The site on this ApeI dehydratase-like domain-containing protein from Desulfobulbaceae posed a mixed chemical problem. Acidic side chains stood among hydrophobic ones on a helix, flanked by strands and by loops bearing prolines and aromatic rings. A binder had to cover the nonpolar surface while accommodating the charges beside it.

Target sequence: MTLRHTVSSLATNMVGKICIPEDSPWFNGHFPDEPIFPGIAQIELACDLIADELQVPLQLIRLSRVKFKKIVRPGEILDIRATCGNKENSYTFTIMSEGRETCSGMIILQPSTTTSQSP

Starting nanobody: QVQLVESGGGSVQAGGSLRLSCAASGVTNRIFAQGWFRQAPGKQREFVAAIFRIVGATYYADSVKGRFTITRDNAKNTMYLQMDSLKPEDTAVYYCNAEIRINKFTTRNYWGQGTQVTVSS

Residues are numbered sequentially along each chain, not by an antibody scheme. All structures and binding outcomes here were computed, and none was measured.

At the start, the nanobody's CDR1 and CDR2 met the helix around target E44, CDR3 ran along the strand at target C19, and framework residues lay against a loop at target P25. Each variant was compared with the baseline, the best design up to that point. Substitutions always refer to the binder.

F32->L in CDR1 with F105->T in CDR3 raised predicted affinity. F32 had rested against target F37, A41, E44 and L45, whereas leucine kept the last two and added D48. T105 lost the ring's contact with target K17 but preserved the backbone hydrogen bond to C19. Binder E99 also lost its hydrogen bond to target S24. Leucine may have fitted the helix better, though neither substitution was tested alone. Both entered the baseline.

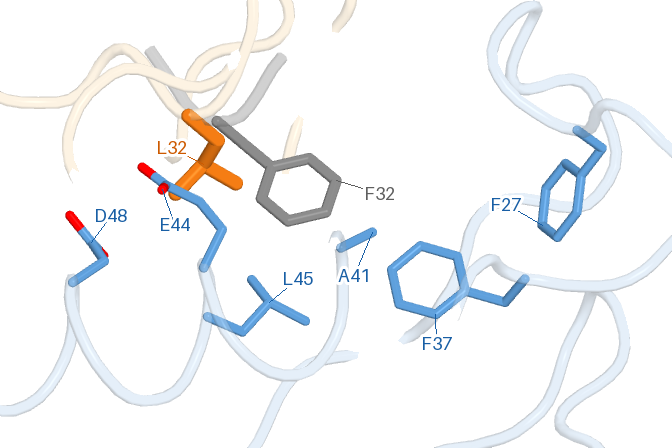
F32->L beside target F37, A41, E44, L45 and D48, with the old side chain gray, the new one orange and target residues blue. Here and below, any dashes link polar atoms that lie close in one sampled model; the text follows the consensus of the predictions, so the two can differ.

With I54->N in CDR2, predicted affinity fell sharply. Isoleucine had lain against target E44, C47, D48 and Q59. Asparagine kept the backbone hydrogen bonds to E44 and L60 and added a bond to E44, but no longer packed against D48 or Q59. Binder L32 lost target L45, and the salt bridge to target D48 passed from binder R53 to R30. The extra hydrogen bond apparently could not repay the lost nonpolar packing and the cost of stripping water from an amide. I54 stayed.

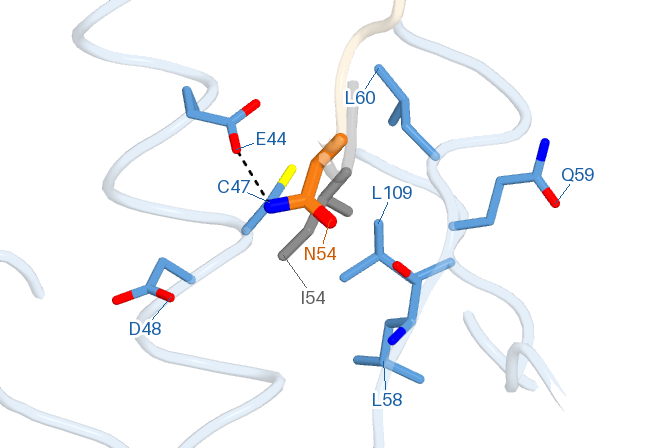
I54->N with target E44, C47, D48, Q59 and L60.

Predicted affinity rose with F52->Y, also in CDR2. Both rings sat against target I40, A41 and E44, so the contacts did not explain the gain. A hydroxyl could suit the partly polar surroundings, but no new hydrogen bond was seen. Y52 was carried forward.

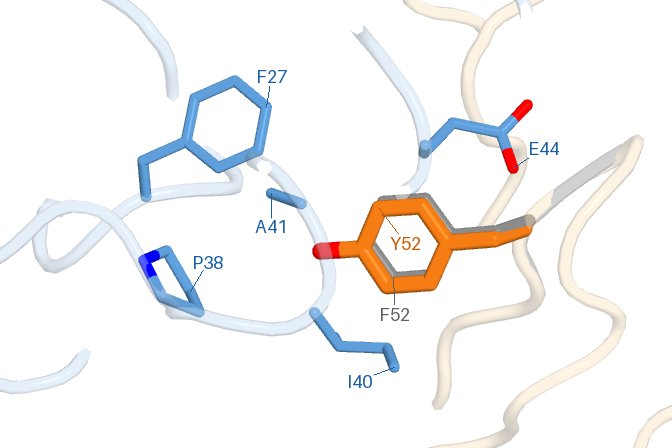
F52->Y with target I40, A41 and E44.

Pairing A33->V in CDR1 with T107->L in CDR3 produced a rise in predicted affinity. Valine met target W26, as alanine had, while leucine kept threonine's contact with target I18 and extended to P21. Binder E99 regained its hydrogen bond to target S24. Both substitutions added nonpolar bulk against nonpolar partners, a plausible source of the gain, although their shares could not be separated. The pair joined the baseline.

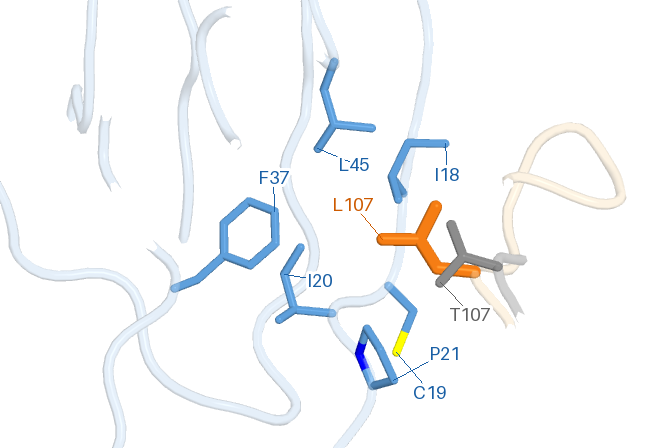
T107->L with target I18, C19, I20 and P21.

L32->K with Y52->K brought a steep fall in predicted affinity. K32 formed a salt bridge with target D48 but left E44, and K52 exchanged target A41 for F37. Nearby, binder I54 lost target Q59 and its backbone bond to L60, and binder V55 lost target I43. Lysines might seem natural partners for an acidic helix, but here they probably put charge into a packed region and unsettled CDR2. Neither was kept.

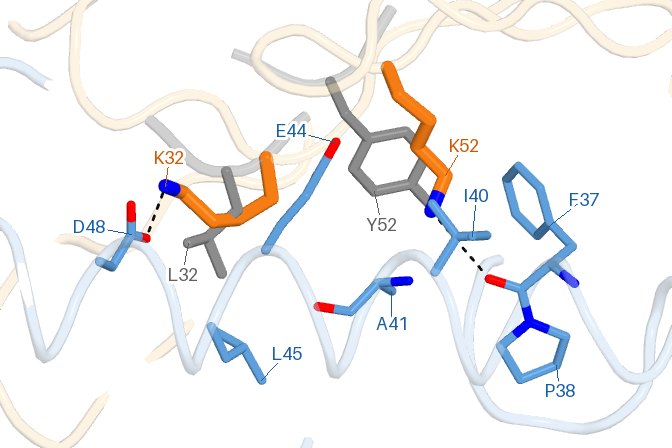
Y52->K and L32->K with target F37, I40, A41, E44, L45 and D48.

A50->M in CDR2 with E99->L in CDR3 left predicted affinity about level. Methionine stayed against target W26. L99 gave up glutamate's hydrogen bond to target S24 and only grazed P21, W26 and F37, while binder R53 and N109 gained hydrogen bonds to target E44 and D23. The bond to S24 seemed dispensable, or its loss was offset. The baseline stood.

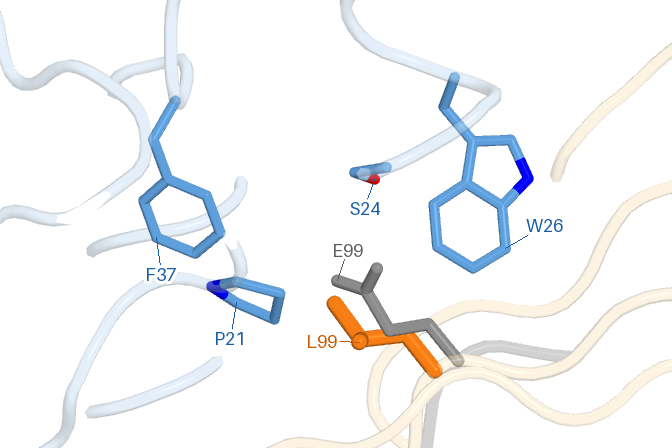
E99->L with target P21, S24, W26 and F37.

Predicted affinity fell far when G35->S at the end of CDR1 was combined with Y52->K. Serine, like glycine, scarcely reached target W26, and lysine retained all three of tyrosine's partners. However, binder F37 lost its packing on target W26, binder N97 its hydrogen bond to W26, and binder A57 its contact with target I40. K52 had now appeared in two large losses, suggesting that a flexible, charged chain replaced the ring poorly, though it was never tested alone. The variant was dropped.

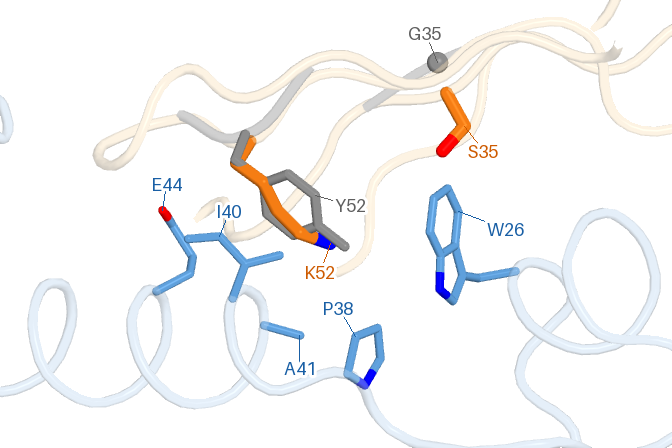
Y52->K and G35->S with target W26, I40, A41 and E44.

V55->Y in CDR2 with L107->K in CDR3 lowered predicted affinity greatly. Tyrosine kept target I40 and L60 and reached L63, but lost valine's packing on I43 and E44 and its backbone bond to E44. K107 held target I18 without P21. The backbone pairings of binder I54 with target L60 and binder T105 with target C19 both disappeared. An oversized ring, a charge on a nonpolar patch, or both may have displaced the loops. V55 and L107 remained.

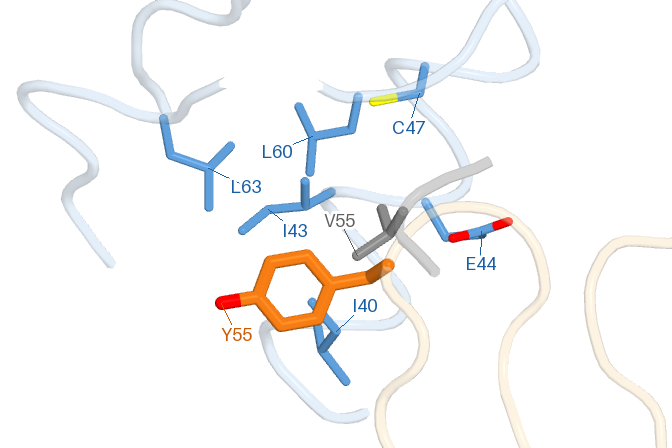
V55->Y with target I40, I43, E44, L60 and L63.

R30->Q in CDR1 made no appreciable difference to predicted affinity. The salt bridge to target D52 vanished, and glutamine only brushed D48. That bridge probably contributed little, as is common for ion pairs exposed to water. The baseline kept R30.

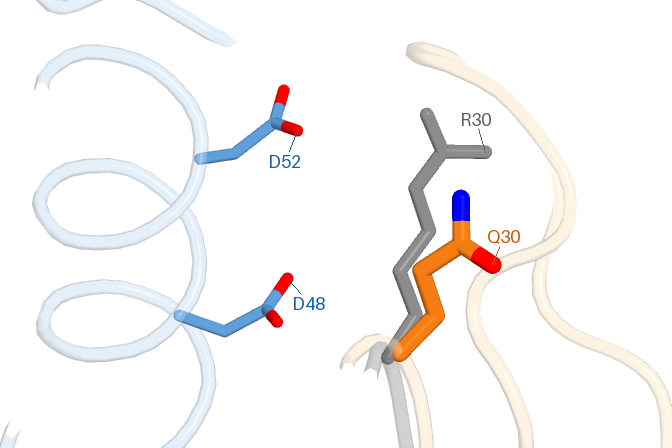
R30->Q with target D48 and D52.

Predicted affinity held steady with Y59->K in CDR2 and N97->K in CDR3. Position 59 moved from target I40 to F27. K97 still lay against target W26 but hydrogen-bonded to the backbone of D23 instead. Binder F37, F47 and N109 lost contacts with the same target loop, while F47 and E99 found new ones. This region seemed able to rearrange around lysines, but neither was adopted.

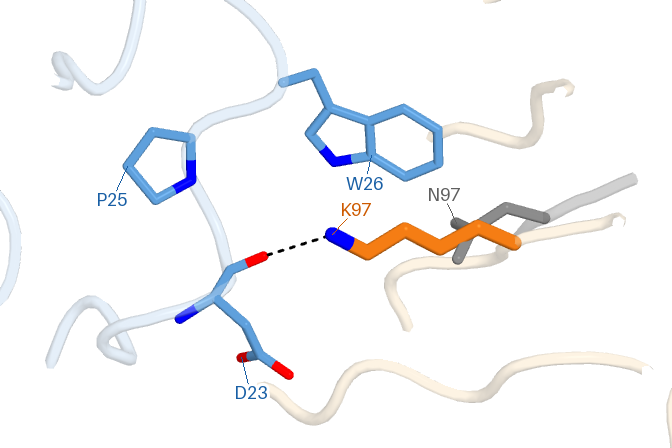
N97->K with target D23, P25 and W26.

After K104->R in CDR3, predicted affinity was essentially unchanged. Lysine had made only glancing contact with target K17 and I18, whereas arginine gained a backbone bond to K17 and salt bridges to D52 and E53. Competition from water may have cancelled their value, and the baseline kept K104.

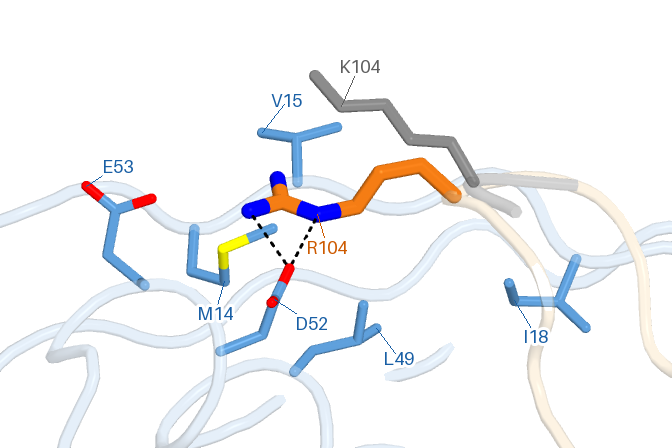
K104->R with target I18, D52 and E53.

Shrinking two CDR3 side chains through T105->S and L107->V neither raised nor lowered predicted affinity. Serine preserved the backbone bond to target C19, and valine kept target P21 while losing I18. A smaller nonpolar residue therefore appeared adequate at 107. The baseline was unchanged.

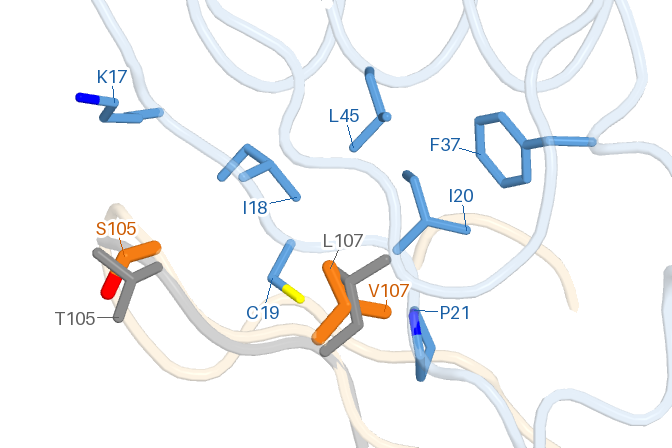
L107->V and T105->S with target I18, C19 and P21.

G35->F with Y52->H gave about the same predicted affinity as the baseline. F35 filled out against target P25 and W26, which glycine had hardly approached, but binder F37, F47 and A50 lost W26. Histidine kept target I40, A41 and E44 and added W26. Packing seemed to be redistributed more than increased, and the result was consistent with a preference for a ring at 52. Neither substitution was retained.

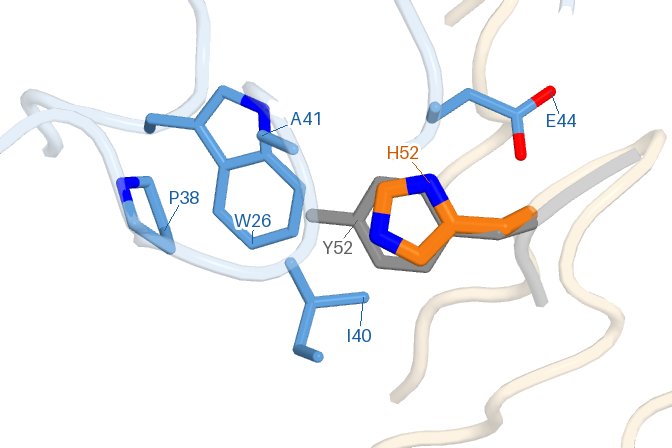
Y52->H with target W26, I40, A41 and E44.

Predicted affinity barely moved with I31->R in CDR1 and Y59->F. Isoleucine had just skimmed target E44, and arginine found no lasting partner. Phenylalanine rested on target I40 as tyrosine had, suggesting that the hydroxyl mattered little. The baseline stayed in place.

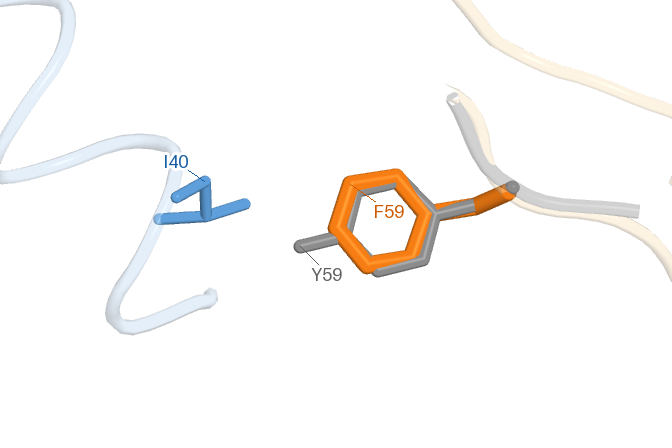
Y59->F with target I40.

Combining Y59->F with T105->V yielded no real change in predicted affinity. F59 again met target I40, and V105 maintained the backbone bond to target C19. Neither hydroxyl appeared necessary, and the variant was set aside.

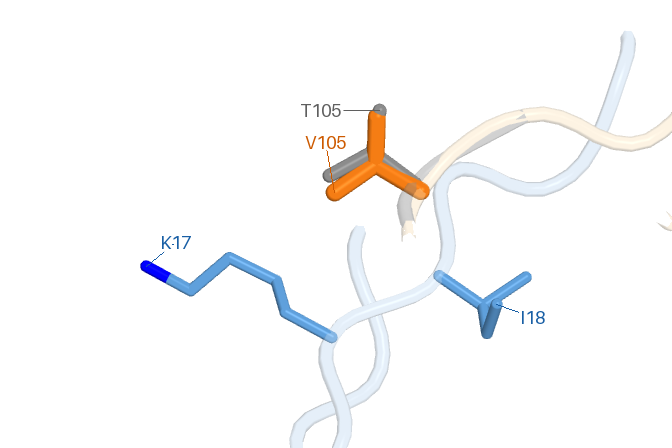
T105->V with target K17 and I18.

T105->Y alone left predicted affinity much as it was. The ring restored the contact with target K17 that the original phenylalanine had made, and the bond to C19 persisted. Position 105 evidently worked through its backbone, which would explain its tolerance of such different side chains. T105 stayed.

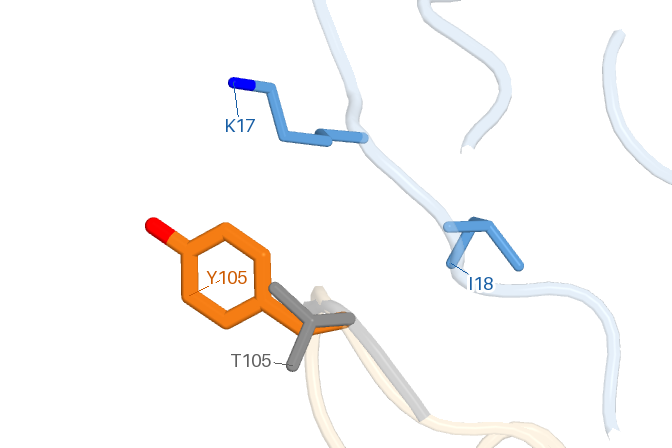
T105->Y with target K17 and I18.

With R30->E and Y59->L, predicted affinity was again little changed. Glutamate lost the salt bridge to target D52 and hardly met D48, while leucine lost target I40 without a stable replacement. Binder R53, N97 and L107 gained contacts with target E44, P25 and L45, respectively. Tolerance of a charge reversal supported a peripheral role for position 30. Neither substitution was carried forward.

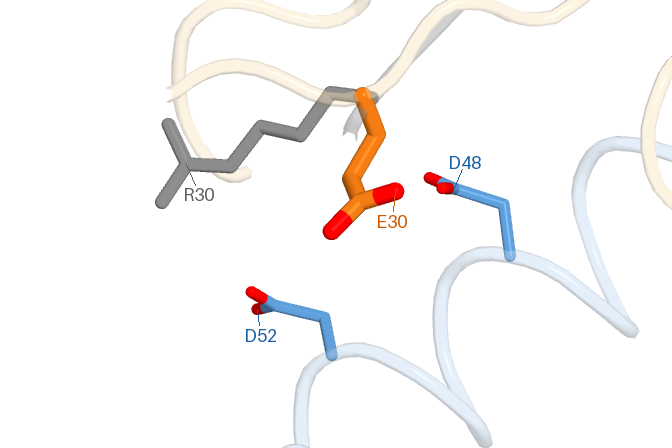
R30->E with target D48 and D52.

The best design overall carried F32->L, A33->V, F52->Y, F105->T and T107->L. Its predicted affinity was far above that of the starting nanobody, and its interface was modelled with confidence.

Final nanobody: QVQLVESGGGSVQAGGSLRLSCAASGVTNRILVQGWFRQAPGKQREFVAAIYRIVGATYYADSVKGRFTITRDNAKNTMYLQMDSLKPEDTAVYYCNAEIRINKTTLRNYWGQGTQVTVSS

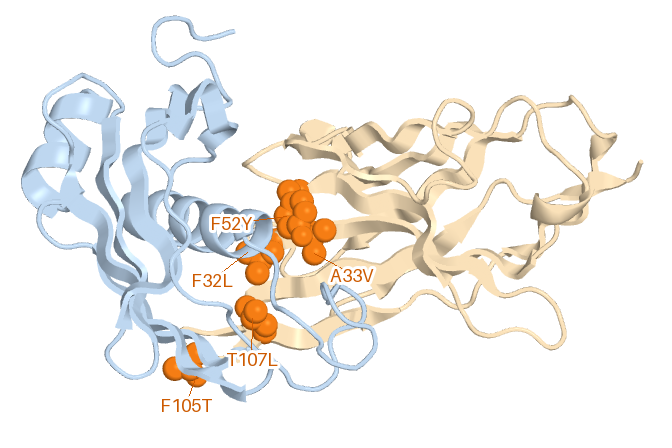
The final complex, with the target pale blue, the binder pale orange and side chains that differ from the start shown as orange spheres.

The predictions favored a closely packed CDR2 against the target helix. The clearest single-substitution evidence supported nonpolar I54 by target E44, C47, D48 and Q59, and tyrosine at 52 over target I40, A41 and E44. Combined substitutions also pointed to compact V55 by target I40, I43 and L60, and to aliphatic residues at 32 by target L45, at 33 by target W26 and at 107 by target P21. Backbone pairing with target L60 and C19 was worth preserving, while binder positions 30, 59, 104 and 105 tolerated change.

The computed results argued against asparagine at 54 and lysine at 52 and, less directly, against lysine at 32 or 107 and a large ring at 55. Despite the site's acidity, extra salt bridges brought no predicted gain, and the favored designs covered its nonpolar surface with well-fitted, uncharged side chains.